The surface covered by the binder lay on a bacterial cupin and consisted of several β-strands and the loops beside them. The binder was a nanobody, numbered here sequentially along its chain, as is the target. All structures and effects described were computational predictions, assessed at the interface and not measured.

Target sequence: MDDLFTHFSSGIIAQGNSIKDAKNLSWNPHPSNAGVSLKHLVTGSETDGRFSVHLVKLDAGAEIGEHVHENHWELHEVAGGDGVCLLEMGITSYGPGDINVLPENIKHYIKAGENGLLLMAKFIPALL

Starting nanobody: QVQLVESGGGLVQAGGSLRLSCAASGATGGFGGMTWFRQAPGKEREFVAAVSRSEDQKTYLPSVKGRFTISRDNAKNTVYLQMSSLKPEDTAVYYCGGFGKDPDDDDDSSLYWGQGTQVTVSS

Predicted starting complex, target first:
Amino acid sequence: MDDLFTHFSSGIIAQGNSIKDAKNLSWNPHPSNAGVSLKHLVTGSETDGRFSVHLVKLDAGAEIGEHVHENHWELHEVAGGDGVCLLEMGITSYGPGDINVLPENIKHYIKAGENGLLLMAKFIPALL
Amino acid sequence: QVQLVESGGGLVQAGGSLRLSCAASGATGGFGGMTWFRQAPGKEREFVAAVSRSEDQKTYLPSVKGRFTISRDNAKNTVYLQMSSLKPEDTAVYYCGGFGKDPDDDDDSSLYWGQGTQVTVSS
Repeated sequence: MDDLFTHFSSGIIAQGNSIKDAKNLSWNPHPSNAGVSLKHLVTGSETDGRFSVHLVKLDAGAEIGEHVHENHWELHEVAGGDGVCLLEMGITSYGPGDINVLPENIKHYIKAGENGLLLMAKFIPALL
Repeated sequence: QVQLVESGGGLVQAGGSLRLSCAASGATGGFGGMTWFRQAPGKEREFVAAVSRSEDQKTYLPSVKGRFTISRDNAKNTVYLQMSSLKPEDTAVYYCGGFGKDPDDDDDSSLYWGQGTQVTVSS
């Protein structure tokens, strides 16, 4: 209840004089990865394409298969759970408070552990 | 062509040990991170262990930590999984995976999988 991921999923997103409430934004099932859901907090239409911000929730044992976001840097900030990120140059274990910086064009694979995995993911430039 | 071939599986009694090997070939510049997964009948496949190219990072499934050790020999392009204190719940097909760069694909590395080796732990 008091975890930061829950607060981000229902908090206020402010931009200039505009406010939106994250609890009114939908959770979207990932189209090809079972047990993965996304909430799009900030989209490219709101940032003139400069960046986007998403909450990502992986159920226990769920995975995001090998993928790359061409021409997008990614930042993963772990808000909860556990997991692993496998990438060409190494392995990063994910636990709360860990940060992974993914340069553009680096393929990676994510596997949630037994407690699931809760991330904030940021894309530069915007993914969506 | 990038290939990963597992070996070393078999039947072992509970409490016993096995060493799995995964021979990797065909990647430009060798392989990056390498991993072992397993899949028991009727279950989702499960991460077991992973190791970075330099072996400075290793990660394990919590239920195998302290019992299994992942290692690699980059000169042979081979990754190993030393399994000890084996339990019946370790029974599964074990799959090796690794990031490799296909010689025919200039800039892309991909995660490749082997066909698996059966490990059966009897009580």

The starting design could not be placed reliably on the target. Each variant carried one or two swaps in the nanobody and was compared with the parent sequence, meaning the best design up to that point.

## Variant 1: S110L

S110L replaced a CDR3 serine whose contacts were unknown in the unplaced starting design. The variant was predicted to bind worse and was dropped. Its position was just as uncertain, so no contact could explain the decline.

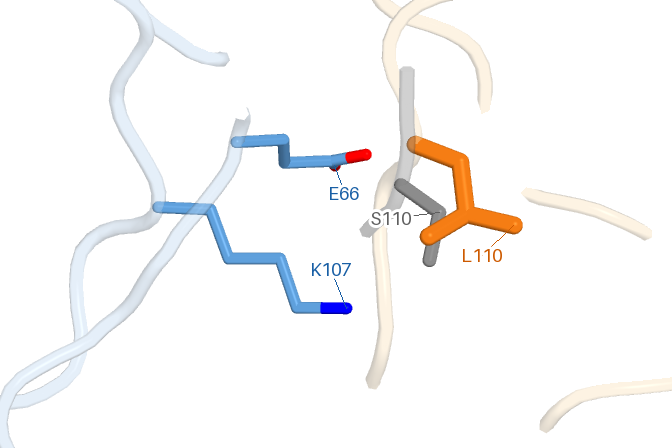
S110L near target E66 and K107, with the old side chain in gray, the new one in orange and target residues in blue. Only one of the repeated predictions is pictured each time, with dashes for its possible hydrogen bonds; the discussion ignores those that don't recur across predictions.

## Variant 2: L111F

L111F put an aromatic ring in place of the neighboring CDR3 leucine, which also had no established partners. Predicted affinity fell, and leucine stayed. The model again offered no dependable arrangement from which to infer a cause.

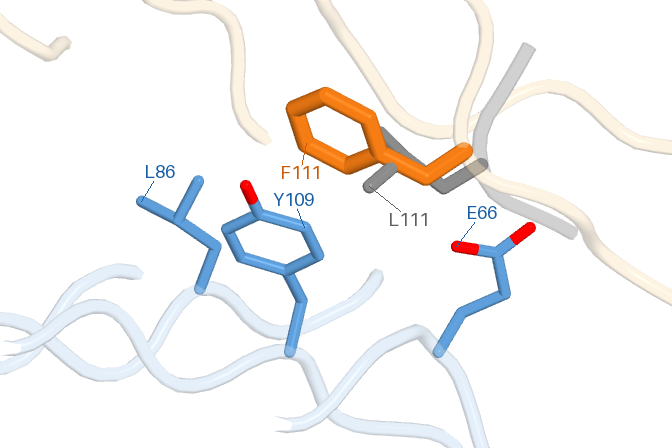
L111F beside target E66, L86 and Y109.

## Variant 3: K101W

K101W exchanged a CDR3 lysine, likewise without assigned contacts, for tryptophan. Predicted binding was stronger, and this variant became the parent sequence. The nanobody now took up a defined position, with W101 against the target's loop residues E88 and M89. The broad indole ring may have offered methionine a better nonpolar surface than a flexible, charged lysine could.

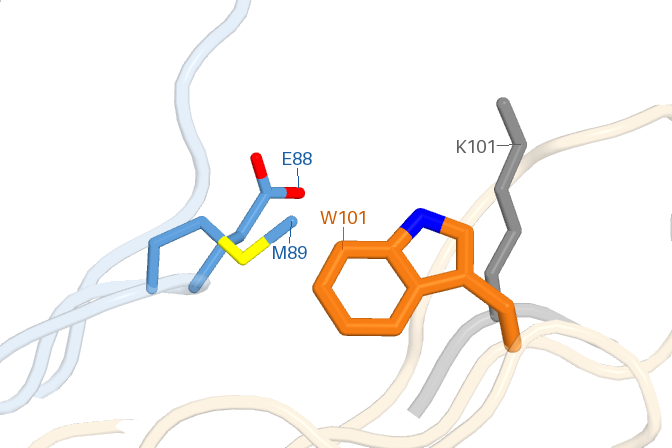
K101W with target E88 and M89.

## Variant 4: R53Q

In CDR2, R53Q replaced an arginine that lay against target M89 and shared a backbone-to-backbone hydrogen bond with it. The swap was expected to help and was carried forward. Glutamine kept both interactions, while binder T59 lost contact with target I91, so the contacts did not account for the gain.

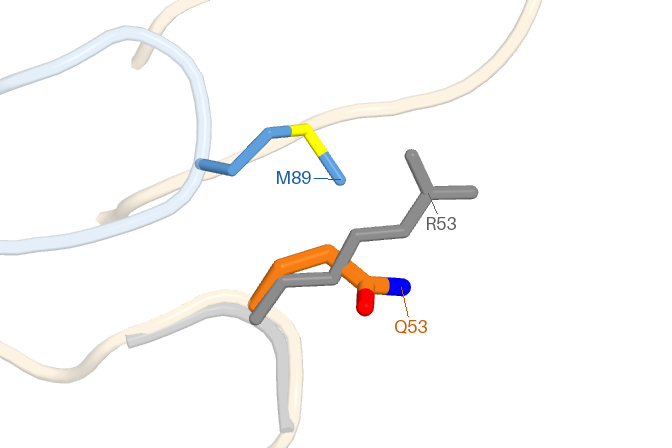
R53Q next to target M89.

## Variant 5: F99W

F99W enlarged a CDR3 aromatic residue that rested against target E66, L86, L87, E88, K107 and H108. Predicted affinity rose, and tryptophan entered the parent sequence. It retained those neighbors and added a hydrogen bond to the backbone of target L87, presumably through the ring NH that phenylalanine lacks. Elsewhere, binder F37 met target L86, binder Q57 hydrogen-bonded to the target I91 backbone, and binder T59 returned to I91. The gain may have reflected this wider settling as well as the new bond.

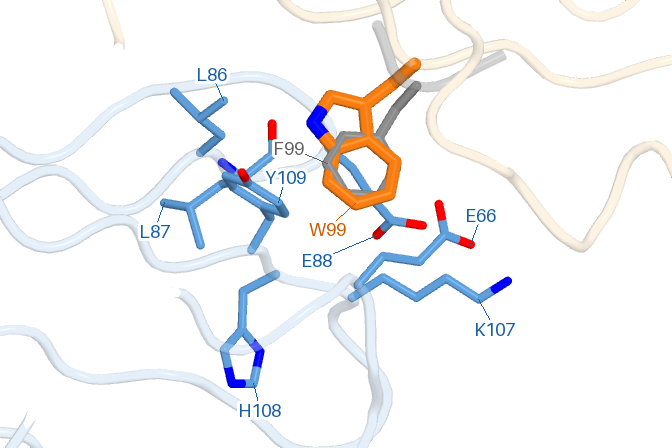
F99W among target E66, L86, L87, E88, K107, H108 and Y109.

## Variant 6: T59V and W101D

T59V replaced a CDR2 threonine that touched target I91 and hydrogen-bonded to target S93, while W101D removed the ring lying against target E88 and M89. Predicted binding was essentially unchanged, and the parent sequence was retained. V59 still touched I91, but D101 had no lasting partner. Binder Q53 lost its hold on M89, and binder Q57 its packing with I91. The contacts did not explain why these losses cost so little, although W101 appeared dispensable in this pairing.

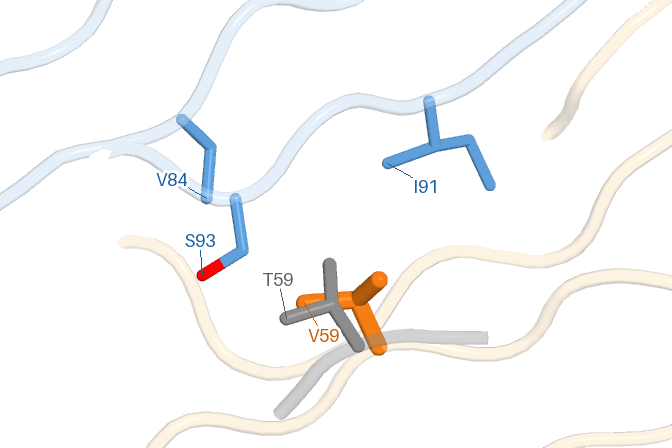
T59V alongside target V84, I91 and S93.

## Variant 7: W99I

W99I substituted a branched aliphatic side chain for the tryptophan that spanned target E66, L86 to E88, K107 and H108 and bonded to the L87 backbone. The swap was predicted to destabilize the complex severely and was discarded. The nanobody no longer had a reliable placement. Hydrophobicity alone was apparently insufficient at a site that had accommodated flat aromatic rings.

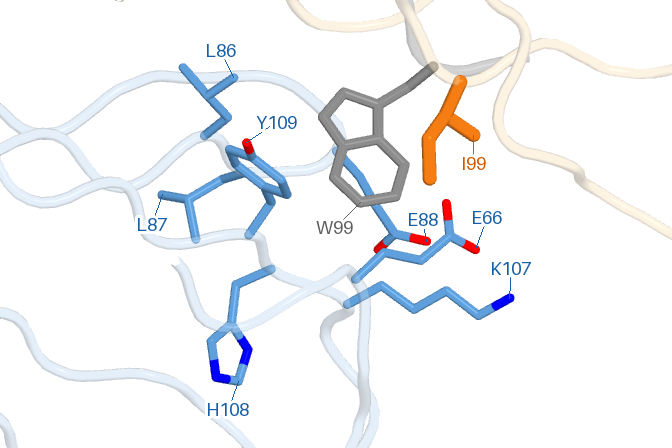
W99I laid onto the parent's pose, with target E66, L86 to E88 and K107 to Y109.

## Variant 8: S52E

S52E introduced an acid at a CDR2 serine that only grazed target M89, G90 and I91. Predicted binding was much weaker, so serine remained. Glutamate made the same marginal contacts, but binder Q53 lost both its backbone bond and its packing with M89, and binder Q57 no longer lay against I91. A larger side chain probably pushed this part of CDR2 away from the target.

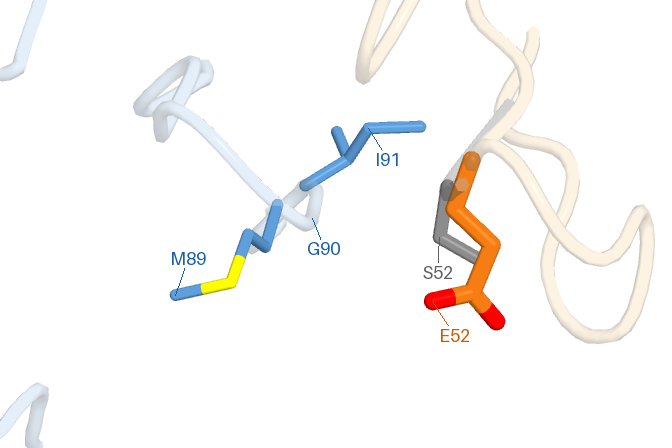
S52E facing target M89, G90 and I91.

## Variant 9: D108E and S109K

D108E lengthened a CDR3 aspartate that formed a salt bridge with target K107. S109K replaced the adjacent serine, which hydrogen-bonded to target E88 and made a backbone hydrogen bond to K107. Together the swaps were expected to hurt greatly, and neither was kept. The binding position became uncertain. These polar links may have depended on short side chains, but the swaps were not tested separately.

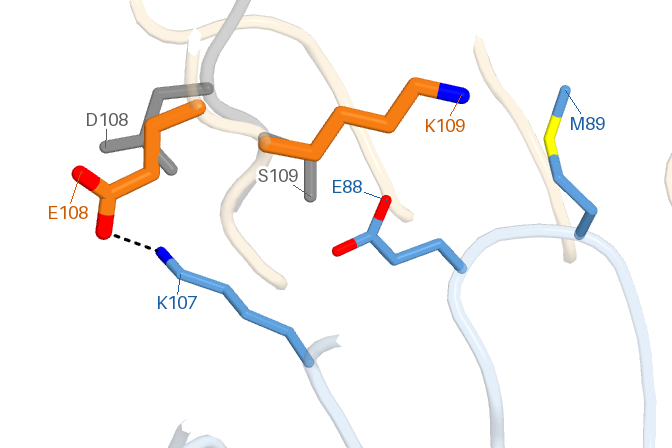
D108E and S109K near target E88, M89 and K107.

## Variant 10: W99N

W99N placed a small amide where tryptophan had bonded to the target L87 backbone and touched the surrounding residues, including target E66, E88 and K107. Predicted affinity fell sharply, and the swap was rejected. No convincing placement survived. Asparagine can donate a hydrogen bond, but like isoleucine it probably could not replace the surface of a ring.

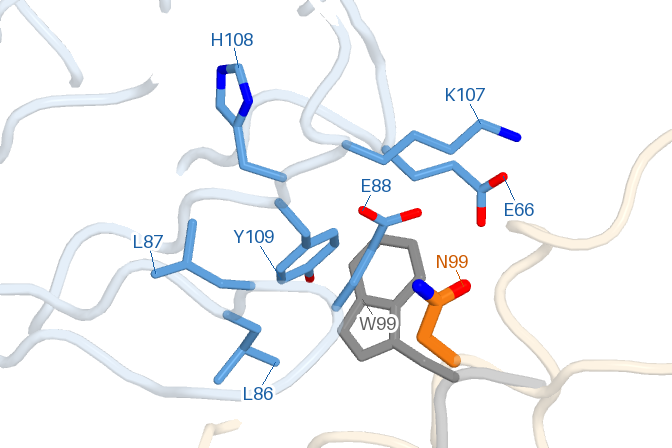
W99N laid onto the parent's pose, with target E66, L86 to E88 and K107 to Y109.

## Variant 11: S52L and K58R

S52L and K58R altered CDR2 residues at the fringe of contact, the serine near target M89 to I91 and the lysine near I91. This variant was predicted to bind far worse and was set aside. The model could not settle on a position for it. Crowding at binder position 52 would agree with the S52E result, though a contribution from K58R could not be excluded.

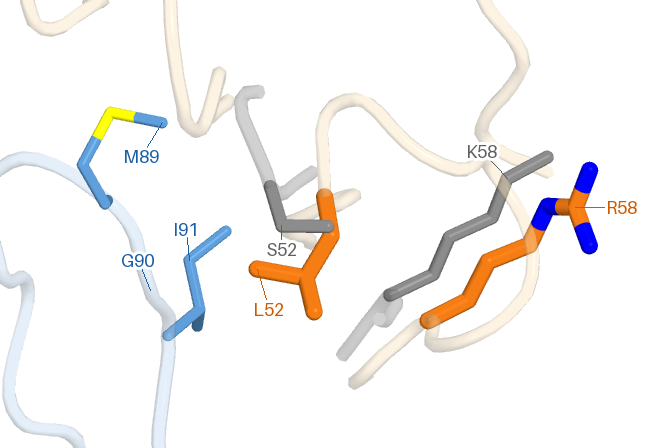
S52L and K58R by target M89, G90 and I91.

## Variant 12: A50V and S110Y

A50V enlarged a CDR2 alanine that sat against target I91, and S110Y enlarged a CDR3 serine that just brushed target E66. The pair was predicted to destabilize the complex markedly, and the parent sequence stood. The nanobody lost its defined placement. Either site may have lacked room for the added bulk.

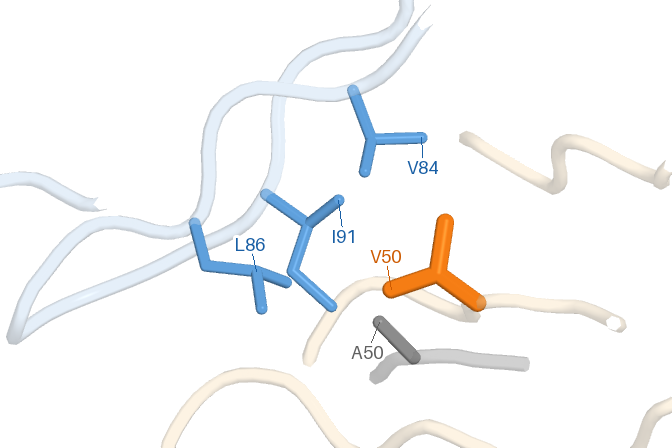
A50V with target V84, L86 and I91.

## Variant 13: G33T

G33T added a side chain to a CDR1 glycine whose backbone hydrogen-bonded to that of target E88. The swap was predicted to stabilize the complex and was adopted. Threonine preserved that bond, added hydrogen bonds to the backbone of target L87, E88 and G90, and touched target I91. Its hydroxyl likely satisfied exposed backbone groups at the turn while its methyl group met the isoleucine. This apparently outweighed the loss of binder Q53's backbone bond to target M89 and of packing by binder F37 and Q57 against target L86 and I91, respectively.

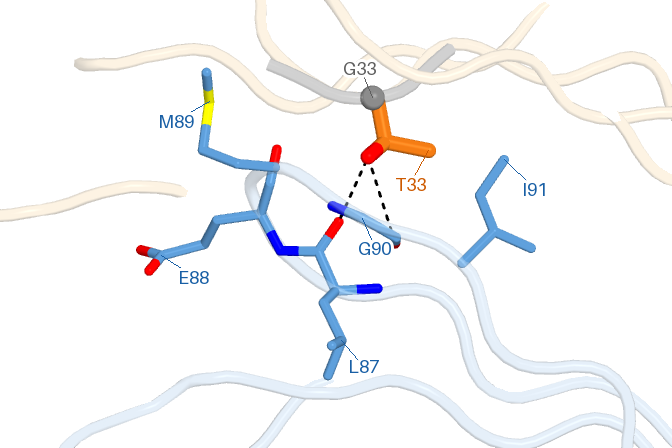
G33T against target L87, E88, M89, G90 and I91.

## Variant 14: T59K and S109Y

T59K replaced the threonine that touched target I91 and bonded to target S93, and S109Y replaced the serine bonded to target E88 and K107. Predicted affinity dropped steeply, and both swaps were abandoned. K59 kept only the I91 contact. Y109 of the binder retained the backbone bond to K107 and lay against target E88 and M89, but no longer hydrogen-bonded to E88. Binder W101 lost contact with E88, the salt bridge to K107 passed from binder D108 to D106, and binder F37 regained target L86. Tyrosine may have crowded CDR3, although the lysine could also have been responsible.

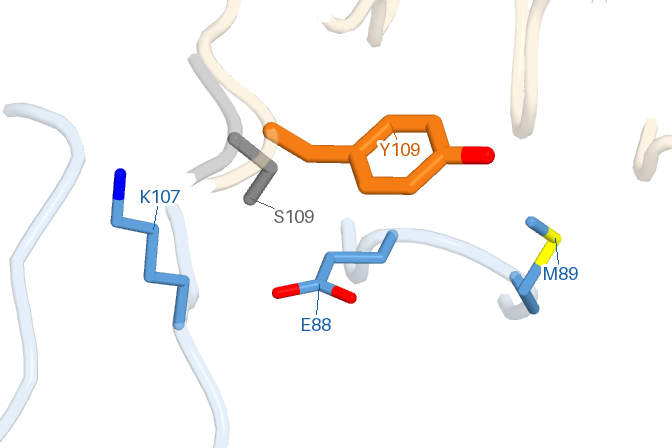
S109Y beside target E88, M89 and K107.

## Variant 15: S110A

S110A removed a CDR3 hydroxyl that, in the current parent sequence, hydrogen-bonded to target E66. Predicted affinity held about level, and serine was left in place. Alanine made only glancing contact with E66, suggesting that the bond contributed little. Given the earlier leucine and tyrosine variants, small size may have mattered more here than polarity.

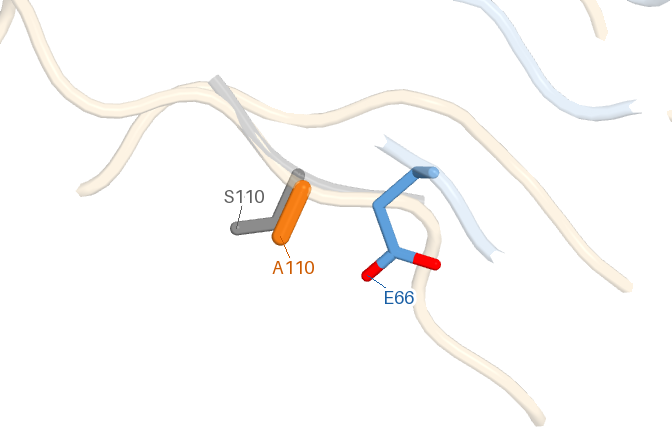
S110A next to target E66.

## Variant 16: Q53R and T59L

Q53R restored arginine at a position touching target M89, while T59L replaced the threonine that contacted target I91 and S93. The combination was predicted to bind better and became the parent sequence. R53 still lay against M89. L59 gave up the hydrogen bond to S93 but rested against target V84, I91 and S93. Leucine plausibly covered this largely nonpolar strand surface more fully than threonine, valine or lysine, none of which had reached V84. Its effect was not isolated from that of Q53R, however.

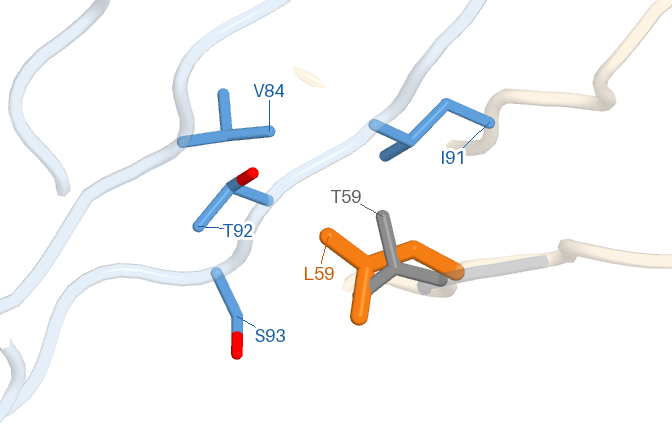
T59L over target V84, I91, T92 and S93.

## Variant 17: T33K

T33K put a long, charged side chain in place of the threonine that bonded to the backbone of target L87, E88 and G90 and touched I91. Predicted binding was far weaker, and threonine was retained. The nanobody could no longer be positioned with confidence. Lysine was probably too large for a space that had accepted glycine and threonine, despite the acidic E88 nearby.

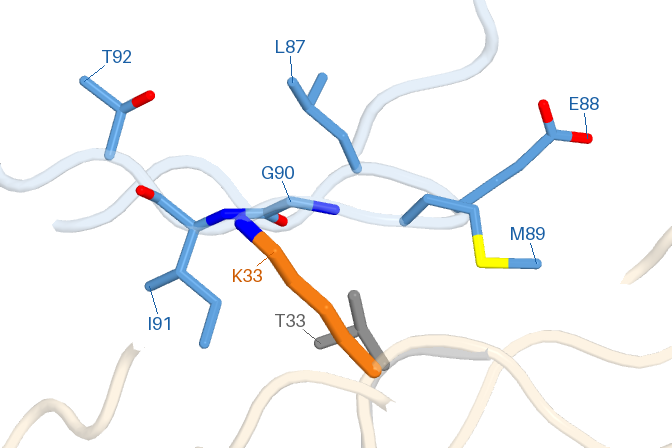
T33K laid onto the parent's pose, with target L87 through T92.

## Variant 18: W99F

W99F reversed the earlier swap, removing a tryptophan that now touched target E66, L87, E88, K107 and H108 and bonded to the L87 backbone. It was expected to make little difference, and tryptophan stayed. Phenylalanine lost that bond and the H108 contact, kept the other neighbors and reached target L86. An aromatic ring thus seemed to be the main requirement. The indole's bond may have mattered less once binder T33 also engaged the L87 backbone.

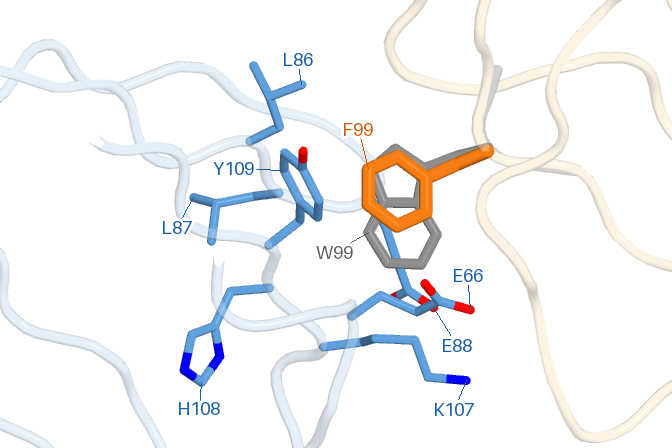
W99F amid target E66, L86, L87, E88, K107, H108 and Y109.

## The resulting design and the target's preferences

The best design overall was variant 16, which differed from the start by G33T, T59L, F99W and K101W, with position 53 back at arginine. It had a confidently modelled interface and was predicted to bind far better than the starting nanobody.

Final nanobody: QVQLVESGGGLVQAGGSLRLSCAASGATGGFGTMTWFRQAPGKEREFVAAVSRSEDQKLYLPSVKGRFTISRDNAKNTVYLQMSSLKPEDTAVYYCGGWGWDPDDDDDSSLYWGQGTQVTVSS

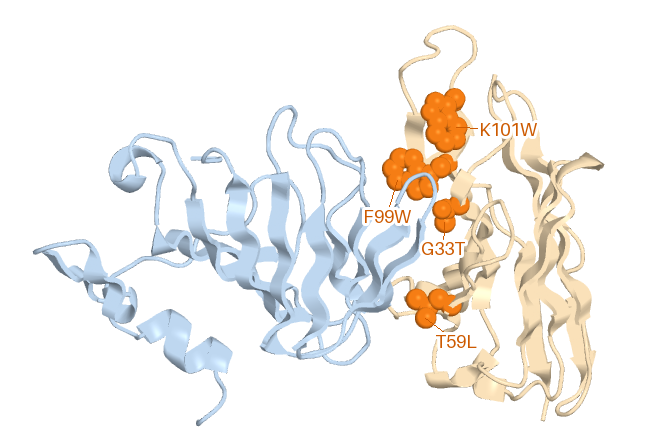
The whole final complex, with the target in pale blue, the binder in pale orange and side chains that differ from the start as orange spheres.

The predictions favored a binder built around the target's strand and turn from V84 to S93. They called for an aromatic ring at binder position 99, between target E66, L87, E88 and K107, and for threonine at binder position 33 to hydrogen-bond with the turn's backbone. Leucine at binder position 59, tested only together with R53, covered target V84 and I91. Tryptophan at binder position 101 helped establish the predicted placement at target M89, although it later seemed replaceable.

Unchanged residues completed the modelled interface. Binder T35, F37, F47 and A50 met the target's nonpolar V84, L86 and I91, and binder Q57 bonded to the I91 backbone. Binder R45 and D108 formed salt bridges with target E63 and K107, respectively, binder S109 bonded to target E88, and binder L111 lay against target E66 and Y109.

The predictions disfavored nonaromatic residues at binder position 99, lysine at 33, and larger side chains in place of the serines at 52 and 110. They also favored leaving binder A50, D108 and S109 as they were, though that evidence came only from paired swaps.